# Substitutions in a minibinder against a PIN domain-containing protein

Our target is a PIN domain-containing protein, or possibly just one domain of it. The site spans helix, strand and loop, and offers a hydrophobic patch flanked by acidic side chains.

Here is the target sequence: MILEHYVLDTATLLALGGHKQVSGLIHVAGRDPTVRLWVPIVCALEAERDRAGIVDYLGILDVLHTLDADYATVHAVAGLHCRGVPFGVGAAVHVTRPTLQRPDGALITTTDPHAYEGLNVPVMDLNQ

We start from this 67-residue minibinder: SYFASFGSPRAMFRFHWVFFQLLRAAREAAGDDVSDEELERDIDESQEEAARRLRAEGYEVTLIRVD

Modelled complex:
Amino acid sequence: MILEHYVLDTATLLALGGHKQVSGLIHVAGRDPTVRLWVPIVCALEAERDRAGIVDYLGILDVLHTLDADYATVHAVAGLHCRGVPFGVGAAVHVTRPTLQRPDGALITTTDPHAYEGLNVPVMDLNQ
Amino acid sequence: SYFASFGSPRAMFRFHWVFFQLLRAAREAAGDDVSDEELERDIDESQEEAARRLRAEGYEVTLIRVD
Repeated sequence: MILEHYVLDTATLLALGGHKQVSGLIHVAGRDPTVRLWVPIVCALEAERDRAGIVDYLGILDVLHTLDADYATVHAVAGLHCRGVPFGVGAAVHVTRPTLQRPDGALITTTDPHAYEGLNVPVMDLNQ
Repeated sequence: SYFASFGSPRAMFRFHWVFFQLLRAAREAAGDDVSDEELERDIDESQEEAARRLRAEGYEVTLIRVD
């Protein structure tokens, strides 16, 4: 079984509960075991800063898999931050890289695709 | 370029996953020095192929040429 890996960035987390395509993503992941949804912990913290209660809400959505930030993640995010990239955007970019767990990488899903301009990563725009 | 519409949310996610995997492969094969015209062509061709694959899997996908 080949998994499809998607990243929910900060902007997507902030749209939880009210956005049709974000709700569609959650619904698909609940029905299709080939769809894997990842939440970088940095993105969760940024979303919580902007809307209190999001971390609690994430905790009850069992289709979401959180990704801890190890030192390699923090180092990569800090490097992007020096170039003006927000922490959450940088964390989402870092998750897209191929790894042993995700050999084909991951696709960023976002409601703010302009945040990724110039970063040379594919994104899925949820605001069709 | 294309505007895409989908018969289901699953079709939309599957399409984007396939499209970006195809585009990544095309870009890796092309190397470093790619013109804007070559990039646009790679994008269009990858979208066309992704739509063909999804239709073969039974998904409803419509691509509409824009500009």

Every structure and binding outcome here comes from computation, and nothing has been measured. The binder meets the site with its first helix, where all substitutions sit unless we place them elsewhere. Each variant is made from, and compared with, the current lead.

1. We begin with F6Y+Q21Y. Binder Phe6, in the first strand, has no steady target contact, while binder Gln21 hydrogen-bonds to the backbone of target Asp104. Predicted affinity decreases sharply. No reliable pose emerges; perhaps tyrosine cannot reproduce that bond, though either substitution could be responsible.

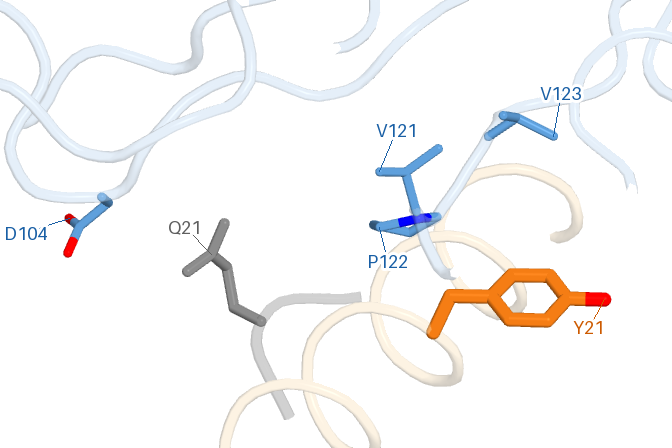
Q21Y laid onto the earlier pose, with the old side chain gray, the new one orange, and target residues including Asp104 and Pro122 blue. Each close-up shows one of several predicted models, with close polar atoms joined by dashes; the text counts only contacts that most of the models share.

2. Next comes M12L+W17Q. Binder Met12 touches target Gln21 and Met124, and Trp17 lies against target Glu4, His5, Tyr6, Asp104, Ala106 and Leu107. The pair is predicted to weaken binding greatly. The binder cannot be placed confidently, plausibly because glutamine covers much less surface than tryptophan.

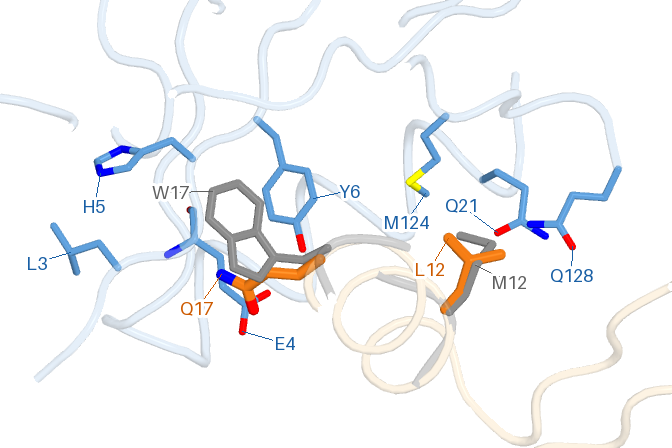
M12L+W17Q laid onto the earlier pose, near target Glu4, Tyr6, Gln21 and Met124.

3. D32G changes a binder loop residue with no lasting target contact. It is predicted to stabilize the complex, and this variant becomes the current lead. Glycine makes no steady contact either, so contacts do not explain the gain; it may simply suit the loop's shape.

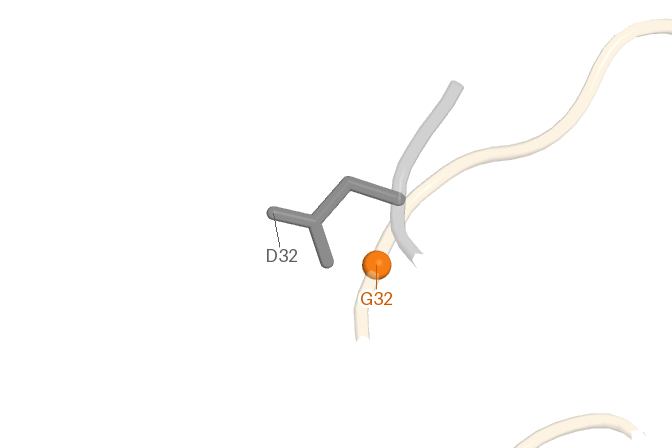
D32G in the binder, with no target residue close enough to draw.

4. In F20L+Q21K, we replace a ring resting on target Leu107, Pro122 and Val123, and the glutamine bonded to target Asp104. Predicted affinity falls steeply. Lys21 forms a salt bridge with Asp104, but Leu20 misses Val123, and binder positions 21 and 24 both lose their hydrogen bonds to the Asp104 backbone. The new charge pair apparently cannot compensate.

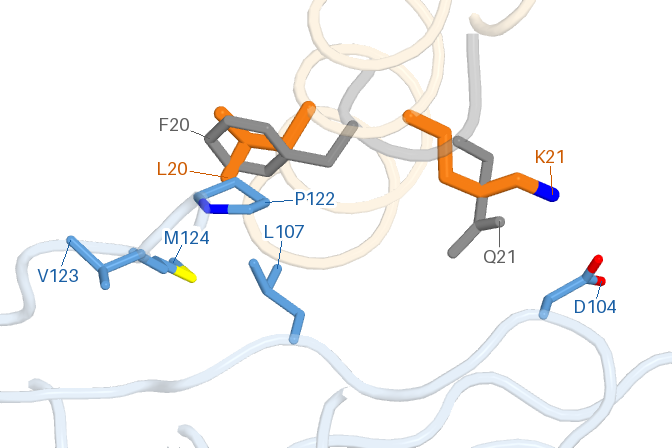
F20L+Q21K beside target Asp104, Leu107, Pro122 and Val123.

5. Now consider R10E+R14K. Binder Arg10 forms salt bridges with target Glu4 and Asp32, hydrogen-bonds to Thr34 and touches Val28 and Val35; binder Arg14 also pairs with Glu4. This variant is predicted to destabilize the complex severely. Glu10 pairs with target Arg31, while Lys14 reaches Glu4, Asp32 and Thr34. Even so, adding negative charge near those acids is probably costly.

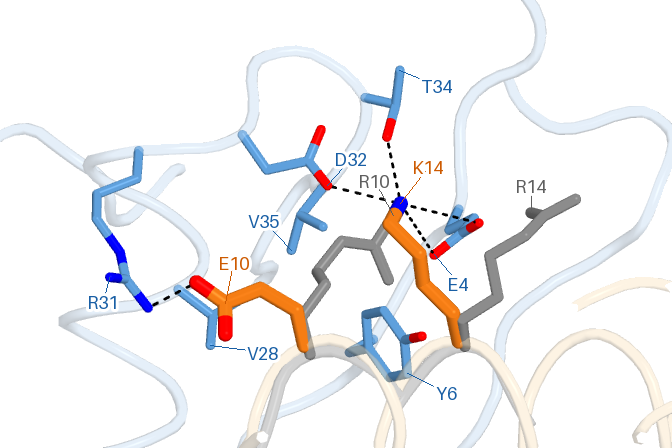
R10E+R14K among target Glu4, Arg31, Asp32 and Thr34.

6. R10T+R24Q alters the same Arg10 network along with binder Arg24, which holds target Asp104 by a salt bridge and a backbone hydrogen bond. We see a large decrease in predicted affinity. There is no dependable pose, possibly because both acidic flanks lose a positive partner.

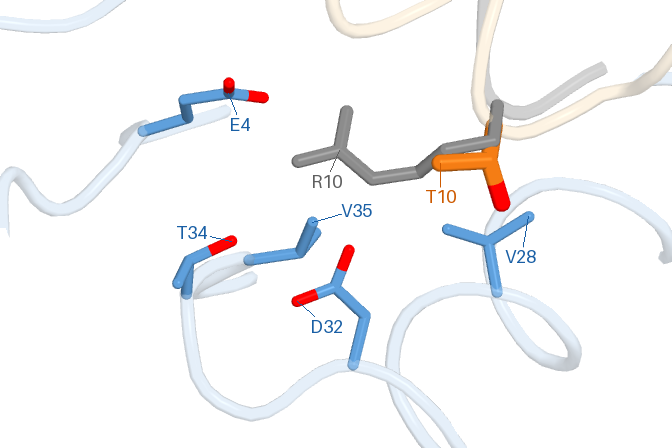
R10T near target Glu4, Val28, Asp32 and Thr34.

7. With R10K+W17V, we change the arginine bridging target Glu4 and Asp32, and the tryptophan lying across target His5, Ala106 and their neighbours. Binding is predicted to weaken drastically, and no convincing arrangement appears. Lysine keeps the charge, but valine is probably too small to fill the tryptophan's place.

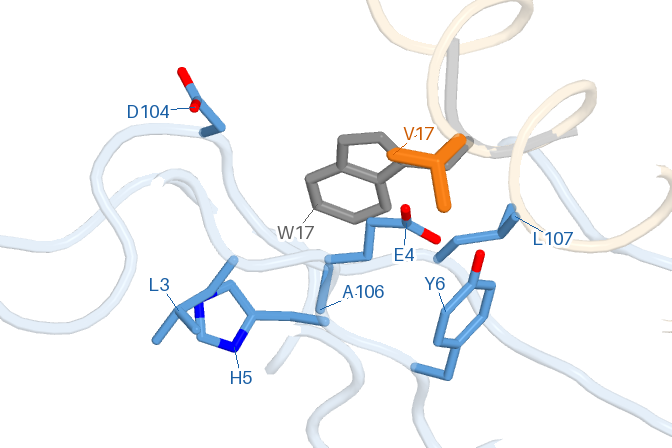
W17V laid onto the earlier pose, near target Glu4, His5, Ala106 and Leu107.

8. R10K+R24K exchanges the arginines facing target Glu4 and Asp32 on one side and Asp104 on the other. It is predicted to diminish binding greatly, leaving the pose uncertain. Both charges survive, which suggests that arginine's reach and multiple hydrogen-bond donors matter at one position or both.

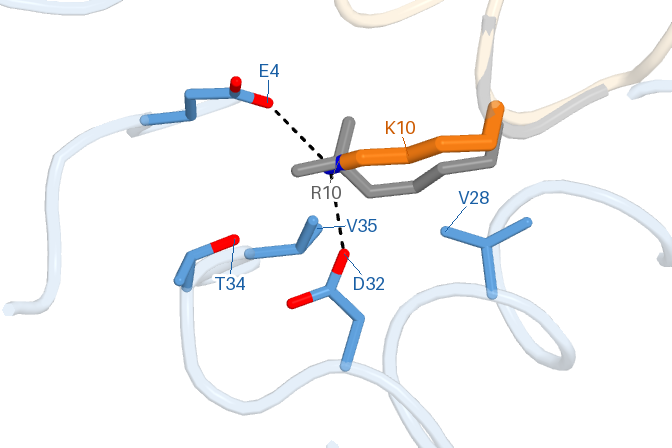
R10K beside target Glu4, Asp32 and Thr34.

9. Take F13E+F20H. Binder Phe13 makes a backbone hydrogen bond with target Tyr6 and nestles among Tyr6, Leu25, Met124 and Leu126; Phe20 covers target Leu107, Pro122 and Val123. Predicted affinity decreases heavily, with no trustworthy pose. Burying glutamate among hydrophobic residues is a likely cause, though it is not tested alone.

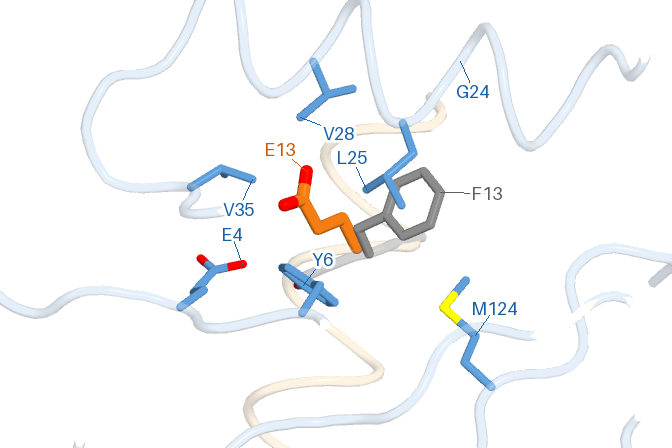
F13E laid onto the earlier pose, near target Tyr6, Leu25 and Met124.

10. H16W+Q21Y replaces a histidine touching target Met124 and the glutamine bonded to target Asp104. The complex is predicted to be much less stable. Trp16 keeps Met124 and adds target Gln128, while Tyr21 leans on Asp104 without the hydrogen bond. Extra bulk seems a poor trade for that bond.

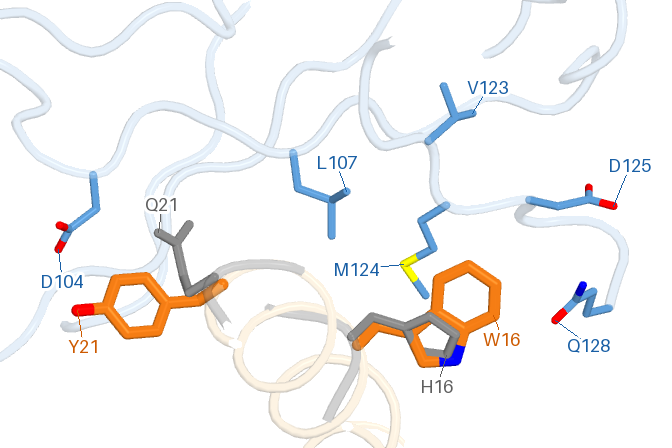
H16W+Q21Y beside target Asp104, Met124 and Gln128.

11. In W17K+Q21H, both original residues contact target Asp104, and the tryptophan also spans Glu4, His5, Ala106 and Leu107. The substitutions are predicted to weaken binding severely. Without a reliable pose, we can only suppose that flexible lysine is a poor stand-in for a broad ring.

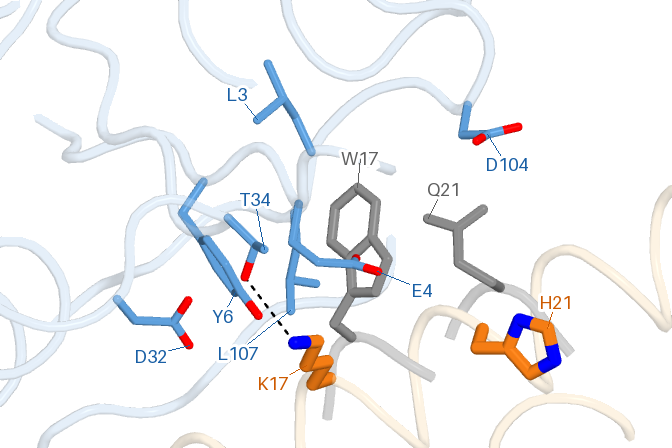
W17K+Q21H near target Glu4, Asp104 and Leu107.

12. R10K+H16N revisits the arginine at target Glu4, Asp32 and Thr34, and the histidine on target Met124. Predicted affinity drops a long way. Asn16 still touches Met124, and binder Phe13 and Arg27 gain contacts with target Val28 and Asn120, respectively. However, Lys10 retains only the Asp32 salt bridge, and that thinner network may explain the loss.

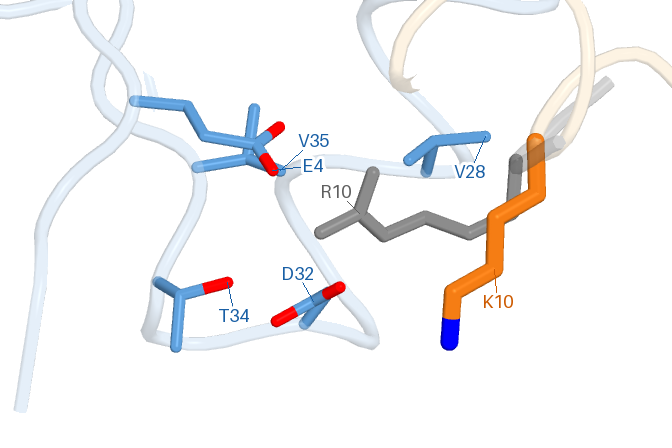
R10K with target Glu4, Val28, Asp32, Thr34 and Val35.

13. R10N+R14H swaps both arginines that pair with target Glu4. This is predicted to destabilize the complex greatly. The binder finds no clear placement, perhaps because shorter, largely neutral side chains cannot satisfy the acidic flank.

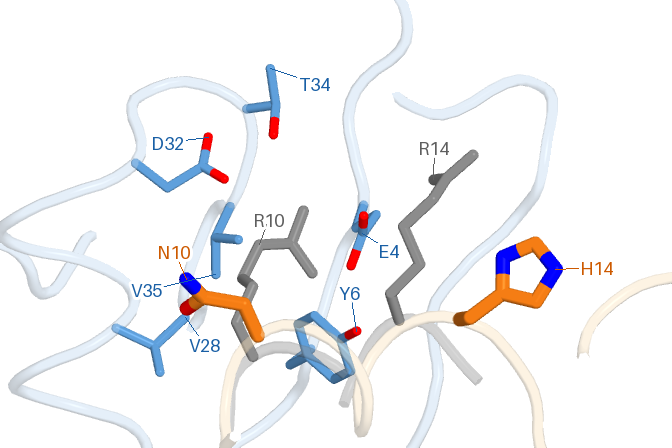
R10N+R14H laid onto the earlier pose, near target Glu4, Asp32 and Thr34.

14. F13W enlarges the ring seated among target Tyr6, Leu25, Met124 and Leu126. On its own, it is predicted to diminish binding sharply. Trp13 keeps the backbone hydrogen bond and gains target Gly24 and Val28, but loses Leu126, while binder Met12 comes off target Met124. The larger ring probably disturbs a close fit.

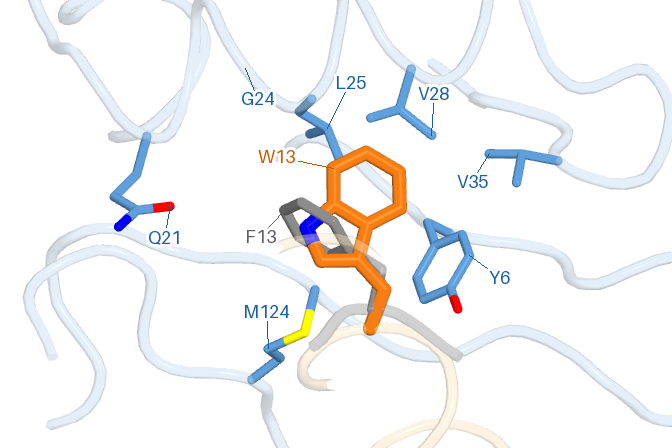
F13W among target Tyr6, Gly24, Leu25, Val28 and Met124.

15. For M12I+R14K, the original partners are target Met124 and Glu4, respectively. Predicted affinity decreases. Lys14 preserves the salt bridge and binder Phe13 gains target Val28, but Ile12 only grazes Met124, suggesting that the branched side chain lacks methionine's reach.

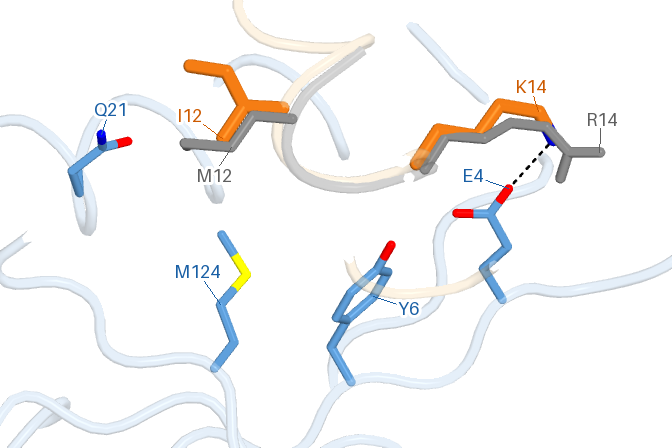
M12I+R14K beside target Glu4, Tyr6, Gln21 and Met124.

16. P9R+F20I changes a proline that brushes target Val28 and the ring over target Leu107, Pro122 and Val123. Binding is predicted to weaken considerably, with no credible pose. Isoleucine may fit that surface badly, or losing proline may alter the start of the helix.

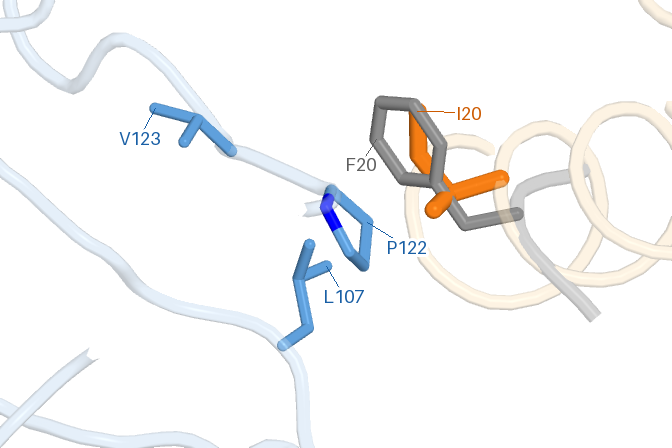
F20I near target Leu107, Pro122 and Val123.

17. D42L+I64R takes us to the binder's second helix and second strand, where neither residue steadily touches the target. The pair is predicted to boost binding and joins D32G in the current lead. The new residues also stay off the interface, so contacts offer no explanation; an effect on the binder's own fold is possible.

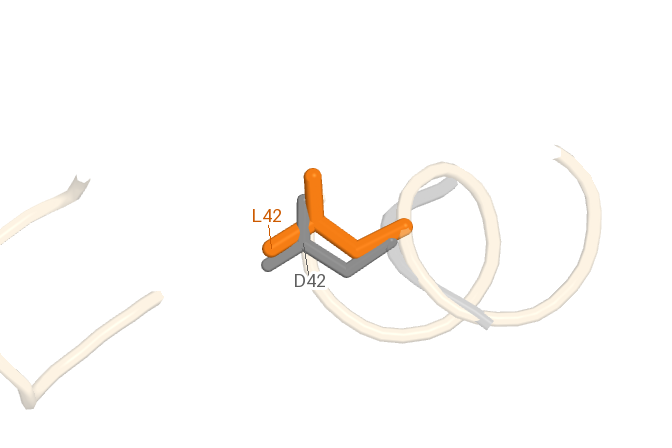
D42L in the binder, with no target residue near enough to show.

18. F3R+F20H combines a first-strand position lacking steady target contact with the ring on target Leu107, Pro122 and Val123. Predicted affinity increases, and we keep both substitutions. Arg3 has no steady target partner, whereas His20 stays against Leu107 and Pro122 and hydrogen-bonds to the Val123 backbone. That bond may help, although we cannot separate the two contributions. The result also points toward Glu13 as the trouble in variant 9.

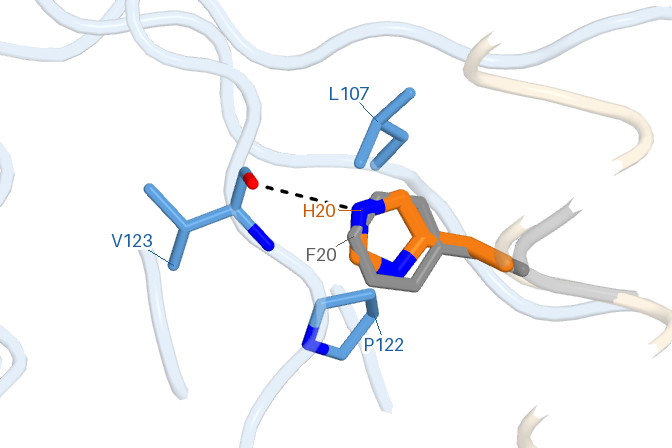
F20H beside target Leu107, Pro122 and Val123.

Variant 18 is our best overall. It carries F3R+F20H+D32G+D42L+I64R, has a confidently modelled interface, and is predicted to bind far more strongly than the start.

Its sequence is: SYRASFGSPRAMFRFHWVFHQLLRAAREAAGGDVSDEELERLIDESQEEAARRLRAEGYEVTLRRVD

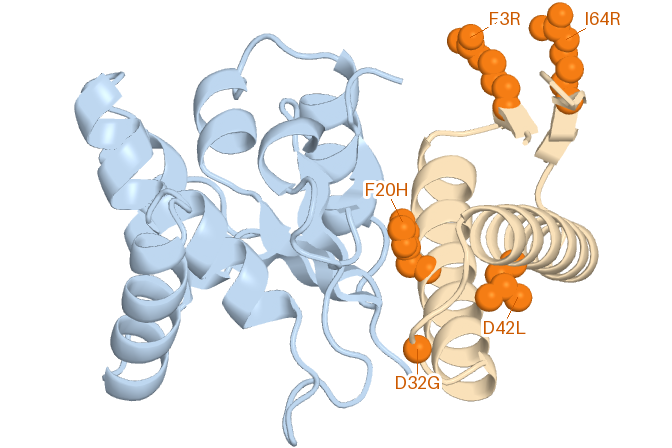
The final complex, with the target pale blue, the binder pale orange, and side chains that differ from the start as orange spheres.

So what does this target want? At the centre, the predictions favor binder Phe13 against target Tyr6 and Leu25, and the broad ring of Trp17 across target His5, Ala106 and Leu107. Binder Met12 and His16 cover target Met124. Position 20 appears to suit a flat ring, with histidine also offering a hydrogen bond to the target backbone.

On the flanks, they favor binder Arg10 and Arg14 facing the acidic patch around target Glu4, and binder Gln21 and Arg24 bonding to the backbone of target Asp104. Positions outside the interface deserve attention too, since every predicted gain includes one.

The predictions argue against tryptophan or an acid at binder position 13, smaller side chains at 17, aliphatic ones at 20, and replacing Gln21 or Arg10, even with lysine. Of these warnings, only F13W rests on a single substitution; the others are inferred from pairs.